Minibinder design against a gammaproteobacterial helix-turn-helix protein

Target, a helix-turn-helix protein from Gammaproteobacteria: MSTQSRHYSKQTEAALQHFANLLSIARKERKMTIKELTDKLQVSRTTTGKLMSGDPAVGVGLYFEAARILRVDLFDQDPSRLELKKRSSEKMEKLLPRRVRNQKAKINNDF

Starting binder: SEEEERRREEYLREMTELAKEADRAIRNAPDGDKRAVVLEYIERARRLQEKYGMDAELFNYFVEMLYAEANQ

Folding the sequences together gives this model.
Amino acid sequence: MSTQSRHYSKQTEAALQHFANLLSIARKERKMTIKELTDKLQVSRTTTGKLMSGDPAVGVGLYFEAARILRVDLFDQDPSRLELKKRSSEKMEKLLPRRVRNQKAKINNDF
Amino acid sequence: SEEEERRREEYLREMTELAKEADRAIRNAPDGDKRAVVLEYIERARRLQEKYGMDAELFNYFVEMLYAEANQ
């Protein structure tokens, strides 16, 4: 057995990253800024960032709450439909900026 | 179908509430008790999956993420 104090299996790391990717894709498809998502989740901007990167320190409740807010489709597992959705989302993500355009972030920060 | 969609939404809602409850229980538990807390909530999540007749995808996320959280 490894003597490492904390170690996540490759499966655990993949699951967290995949969930976080689904959240990121859904947020970008809805054109929701990180600030807007943070406000809806009622957490800090830092916590939202950790969530969107798949940080295992973020509680599972917050991951699931974000999936509800973003309406991530976690249940429609028709293999042919799922594969088409993955390919479409990957293509769309490649065409989108890493974050929603900065112009939105400037509009409502004055309050 | 609409009925299938409503059932999936209820399942996600109940799993989310269970997950929030688990987050609090793990946070409040002494380090020596956290494993037992995790196992208890995994069993409750498994019962929810069975109740709604759902595939294991959401349940597997619950399990992996809860263990990761408890090892923080």

All structures and outcomes were computed rather than measured, with binding judged by a model's interface score.

Round 1. M65L/E69M/N71D changed the starting binder's third helix. Met65 lay against target Leu16, Phe19, Val60 and Tyr63, Glu69 hydrogen-bonded to the target's Val60 backbone, and Asn71 grazed target Tyr8. The variant was far inferior by the score. In a shifted pose, Leu65 kept methionine's partners and Asp71 met target Tyr8, but Met69 lost the hydrogen bond, one possible cause.

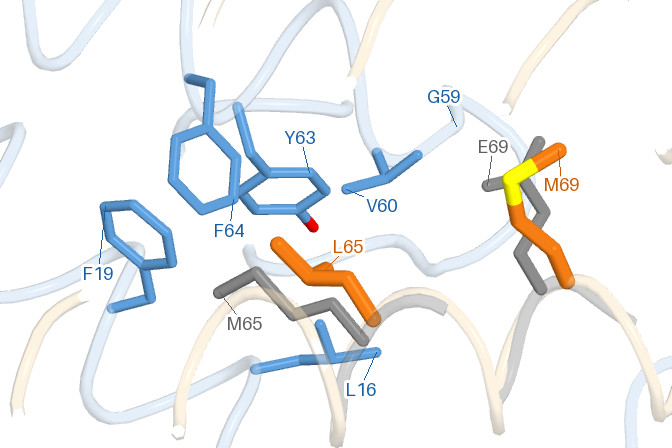
M65L/E69M near target Leu16, Phe19 and Val60, with old side chains gray, new ones orange and target residues blue. Throughout, dashed lines are the polar contacts of just the one model drawn; the text follows the consensus of the predictions, so the two can differ.

Round 2. M15L/F62V/E69F replaced Glu69 and two residues resting on target Phe64. This gave a much poorer predicted binder, which could not be placed reliably. Reduced hydrophobic cover and the missing carboxylate may both have mattered.

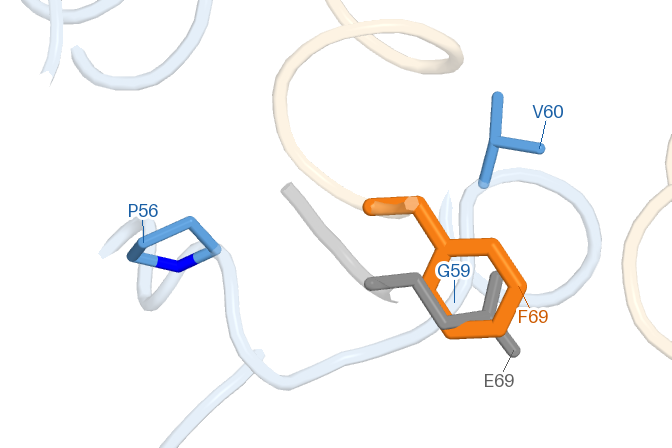
E69F beside target Pro56, Gly59 and Val60.

Round 3. Y61W/M65S altered Met65 and Tyr61, whose ring touched target Ala15, Phe19 and Phe64. The score was far worse, and the binding mode uncertain. Serine probably suited the hydrophobic patch poorly, while tryptophan may have crowded it.

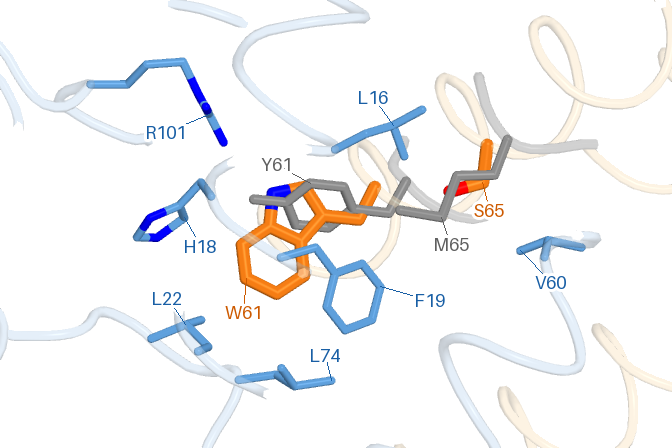
Y61W/M65S among target Leu16, His18, Phe19 and Val60.

Round 4. Y61L/L66V/A68L replaced Tyr61, Leu66 at the edge of target Val60, and Ala68 against target Tyr8. Predicted binding fell sharply. The binder moved, and Leu68 reached target Pro56, but Leu61 kept only target Phe19, suggesting that leucine could not span the ring's site.

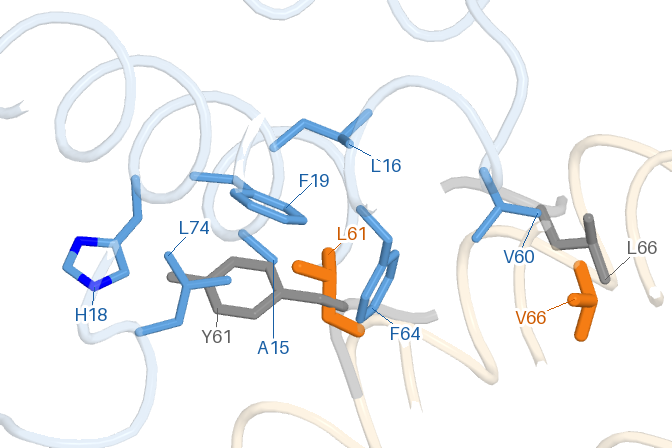
Y61L/L66V near target Ala15, Phe19, Val60 and Phe64.

Round 5. Q49N/Y61I/E69D changed Gln49, which had no stable target partner, along with Tyr61 and the backbone-binding Glu69. The result was markedly inferior by the score. Ile61 retained target Ala15 and Phe19 in an altered pose, while Asp69 made no hydrogen bond, perhaps being too short.

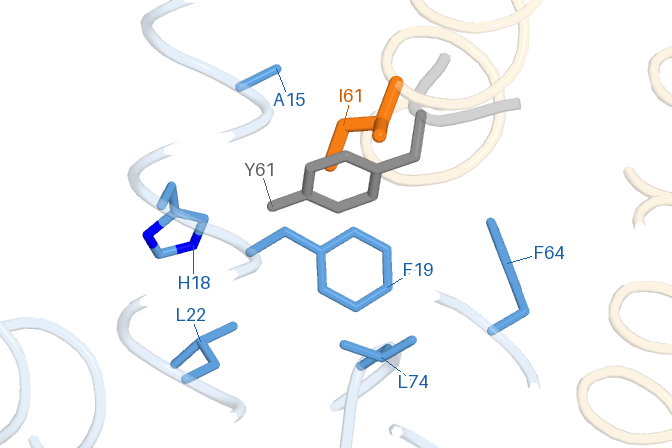
Y61I beside target Ala15, Phe19 and Phe64.

Round 6. R8V/L58V shortened two residues lying on target Phe75, with Leu58 also touching target Phe64. It was a far poorer predicted binder. Both valines kept those partners, but binder Met15 and Tyr61 left target Phe64, so the surrounding packing may have loosened.

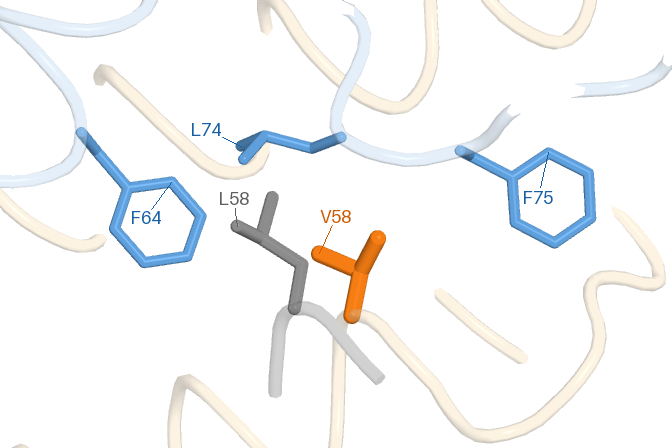
L58V with target Phe64, Leu74 and Phe75.

Round 7. L58M/Y61V/E64Q replaced Leu58 and Tyr61 on the target's phenylalanines, and Glu64, hydrogen-bonded to target Thr12. By the score, it fell far below the working design. The pose moved, Met58 traded target Phe64 for Phe19, Val61 kept only target Ala15, and Gln64 lost the bond. Both packing and polar losses plausibly contributed.

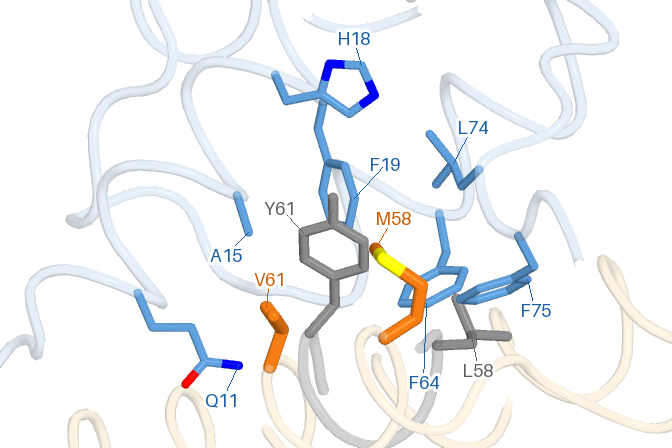
L58M/Y61V near target Ala15, Phe19 and Phe75.

Round 8. E17W/D23Y changed Glu17, outside the interface, and Asp23, which hydrogen-bonded to the backbone of target Val60 and Gly61. Predicted binding was much poorer, with no dependable pose. Those target residues begin a helix, where exposed amides probably favor a carboxylate over a bulky ring.

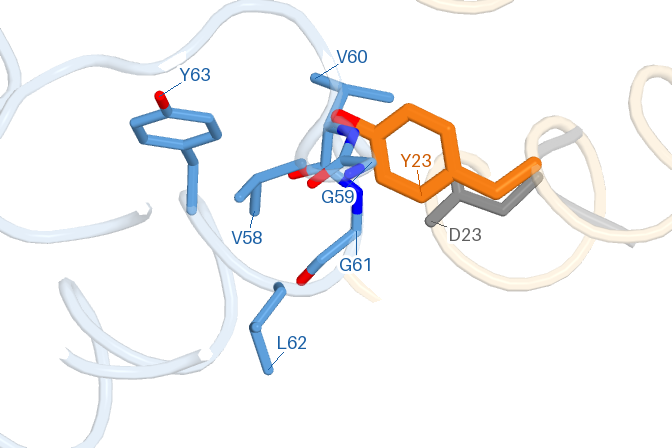
D23Y overlaid on the earlier pose, near target Gly59, Val60 and Gly61.

Round 9. D23E/N71A lengthened that same aspartate and trimmed Asn71 near target Tyr8. The pair was far inferior by the score. No trustworthy complex emerged, so contacts could not explain the drop or assign it to either change.

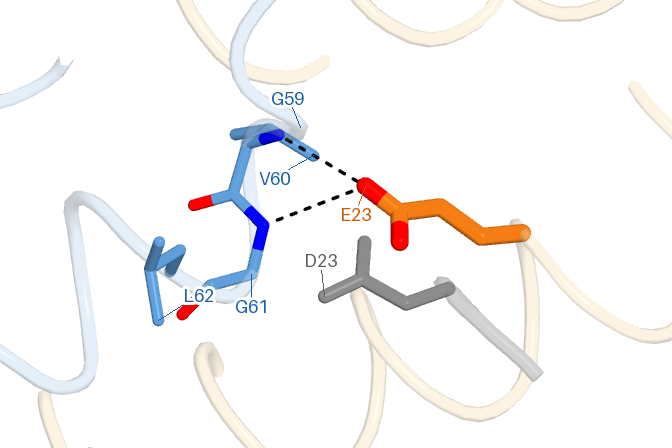
D23E beside target Gly59, Val60 and Gly61.

Round 10. M65L/N71L, again made on the starting binder, replaced Met65 in the hydrophobic patch and Asn71 beside target Tyr8. It was a better predicted binder and became the working design. In a new pose, Leu65 added target Ala15, and Leu71 lay against target Tyr8 and Phe111. Extra nonpolar packing probably helped. Round 1 also contained M65L, so the gap between these variants arose at binder positions 69 and 71.

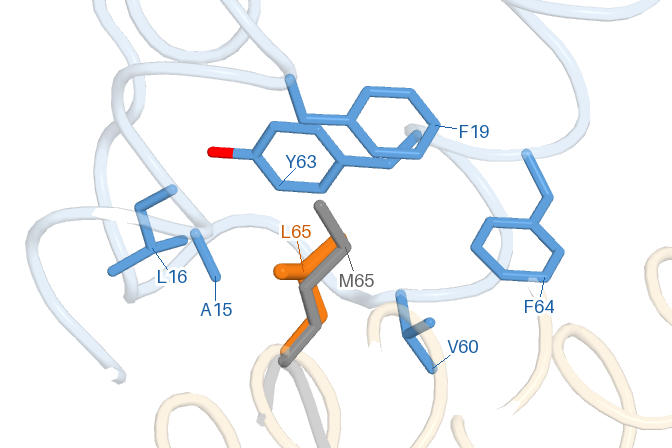
M65L among target Ala15, Leu16, Phe19, Val60 and Tyr63.

Round 11. D23E/D55P/Q72N replaced Asp23 at the target helix's start, Asp55, which bonded to target Gln77 and Lys85, and Gln72, which contacted target Tyr8, Pro56 and Ala57. The variant was superior by the score, and all three changes were carried forward. As the pose adjusted, Glu23 kept the bond to target Gly61, Asn72 bonded to target Tyr8 and the Pro56 backbone, and binder Thr16 gained a bond to the target's Phe64 backbone. Pro55 made no lasting contact but may have stiffened its loop. Given round 9, glutamate's suitability apparently depended on the accompanying residues.

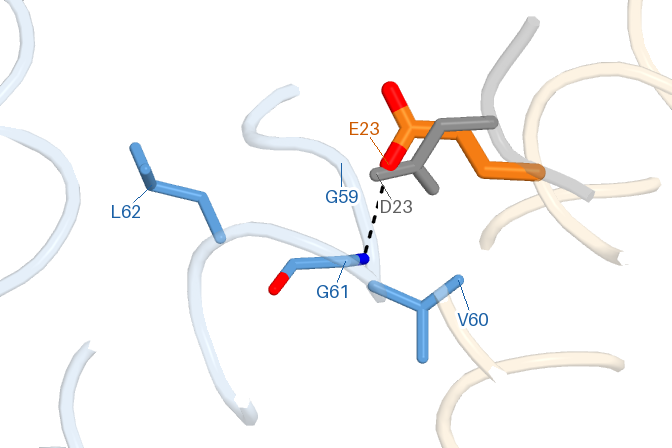
D23E with target Gly59, Val60, Gly61 and Leu62.

Round 12. E57V/Y61Q changed Glu57, on target Leu74, and Tyr61, now spanning target Ala15, His18, Phe19 and Leu74. Predicted binding worsened greatly. The binder shifted, Val57 met target Phe75, and Gln61 held only target Phe19, again suggesting that the ring's breadth mattered.

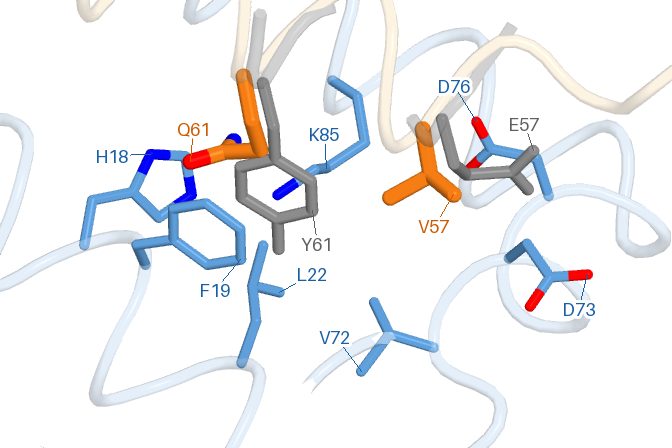
E57V/Y61Q near target His18, Phe19, Leu22 and Asp73.

Round 13. R8V/L65F replaced Arg8, on target Phe75, and Leu65, surrounded by target Leu16, Phe19, Val60, Tyr63 and Phe64. The outcome was far inferior by the score, and the placement unreliable. Phenylalanine may have overfilled the pocket, although R8V had also featured in an earlier loss.

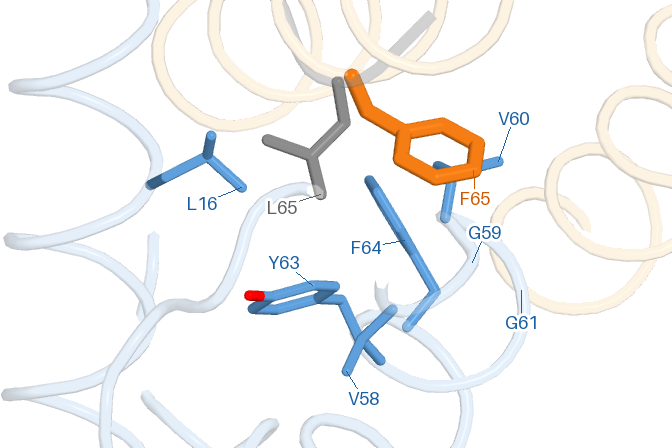
L65F overlaid on the earlier pose, among target Leu16, Val60, Tyr63 and Phe64.

Round 14. E2P/A56P/Y67K changed two residues without stable target contacts and Tyr67, which brushed target Thr12. The score was essentially unchanged, and the working design stayed. Neither proline engaged the target and Lys67 only skimmed it, consistent with peripheral roles.

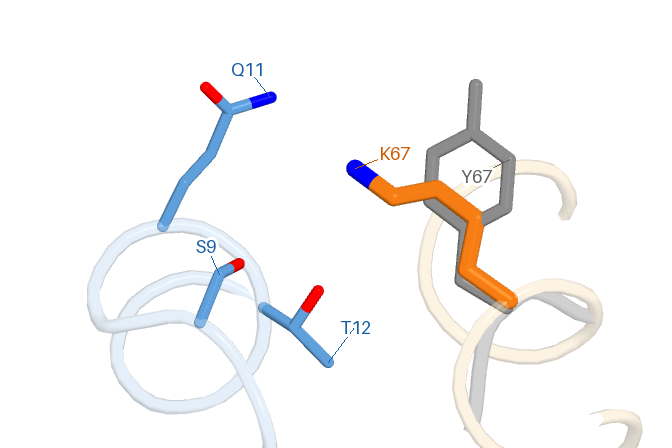
Y67K near target Ser9, Gln11 and Thr12.

Round 15. G32E/Y67K paired the same change near target Thr12 with one at Gly32, outside the interface. Predicted binding was comparable, and neither was kept. Glu32 found no partner and Lys67 remained marginal, so little was apparently gained or lost.

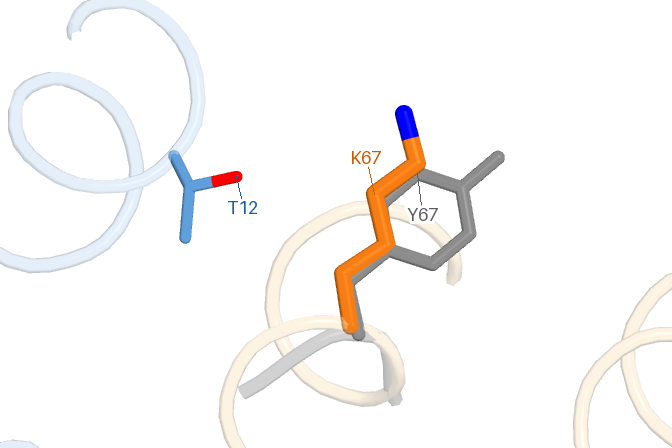
Y67K beside target Thr12.

Round 16. R8K/K20Y/Y67K replaced Arg8 on target Phe75, the peripheral Tyr67, and Lys20, salt-bridged to target Glu65. It scored about level and was not adopted. In a shifted pose, Tyr20 still lay against target Gly61 and Glu65, while Lys8 formed a salt bridge with target Asp73. That may have offset losing the original bridge and binder Glu69's hydrogen bond.

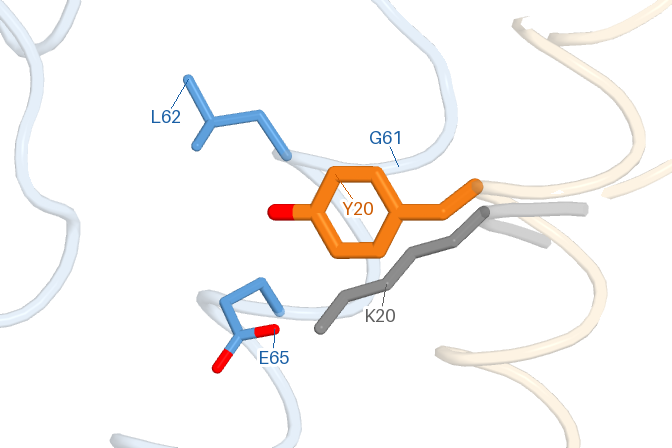
K20Y with target Gly61, Leu62 and Glu65.

Round 17. E23A/Y61Q/L71F changed Glu23, bonded to target Gly61, Tyr61 on the target's Phe19 patch, and Leu71 on target Tyr8. A much poorer predicted binder resulted, with no well-defined pose. Removing both the carboxylate and the tyrosine ring probably cost two anchors.

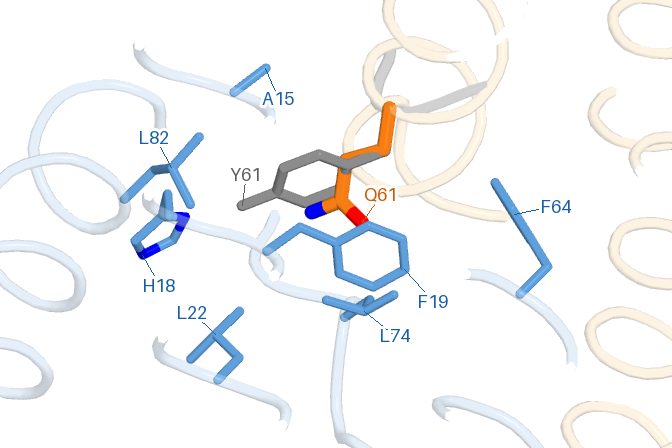
Y61Q overlaid on the earlier pose, near target Ala15, His18, Phe19 and Leu74.

Round 18. R13Q/F62V/L71Y altered residues touching target Arg68, Phe64 and Tyr8, respectively. It proved greatly inferior by the score, and its contacts could not be established. F62V also appeared in round 2, hinting that the ring mattered, but it was never tested alone.

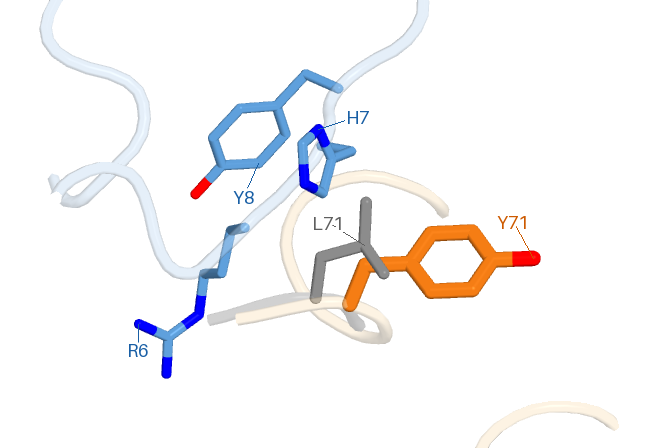
L71Y overlaid on the earlier pose, beside target Arg6, His7 and Tyr8.

Round 19. R8K/Y67K replaced Arg8 on target Phe75 and Tyr67 near target Thr12. Predicted binding held steady, and the working design was retained. Lys8 met target Leu74, while Lys67 stayed at the rim. Round 16 differed only by K20Y, suggesting that binder Lys20's salt bridge was dispensable in this background.

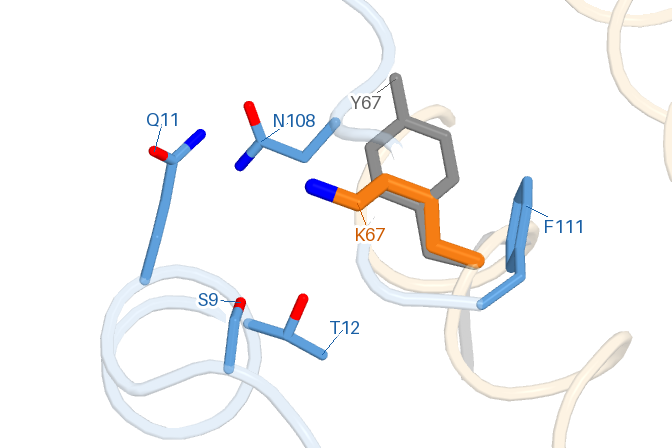
Y67K near target Ser9, Gln11, Thr12 and Phe111.

The best design came from round 11 and carried D23E/D55P/M65L/N71L/Q72N. It was far superior to the start by the score, with a confidently modelled interface.

Final binder: SEEEERRREEYLREMTELAKEAERAIRNAPDGDKRAVVLEYIERARRLQEKYGMPAELFNYFVELLYAEALN

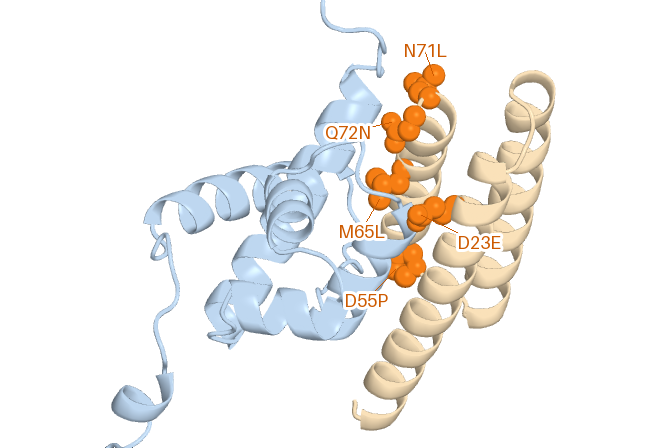
The final complex, with the target pale blue, the binder pale orange and side chains differing from the start as orange spheres.

The predictions favored a close hydrophobic fit over target Leu16, Phe19, Val60, Tyr63 and Phe64. The binder supplied a medium-sized aliphatic residue, Leu65, and aromatic rings at Tyr61 and Phe62, supported by Met15 and Leu58. Around this core, the preferred design placed the carboxylates of Glu23 and Glu69 at the target's Val60–Gly61 backbone, with Glu64 bonding to target Gln11 and Thr12. Nonpolar Leu71 and the amide of Asn72 engaged target Tyr8.

Lysine was tolerated at binder positions 8 and 67, as was tyrosine at 20. The predictions disfavored variants that replaced Tyr61 or Glu69, removed the acid at 23, put serine or phenylalanine at 65, placed valine at 8, 58 or 62, or introduced an aromatic at 71. These changes all came in combinations, so the preferences at individual positions remain inferences.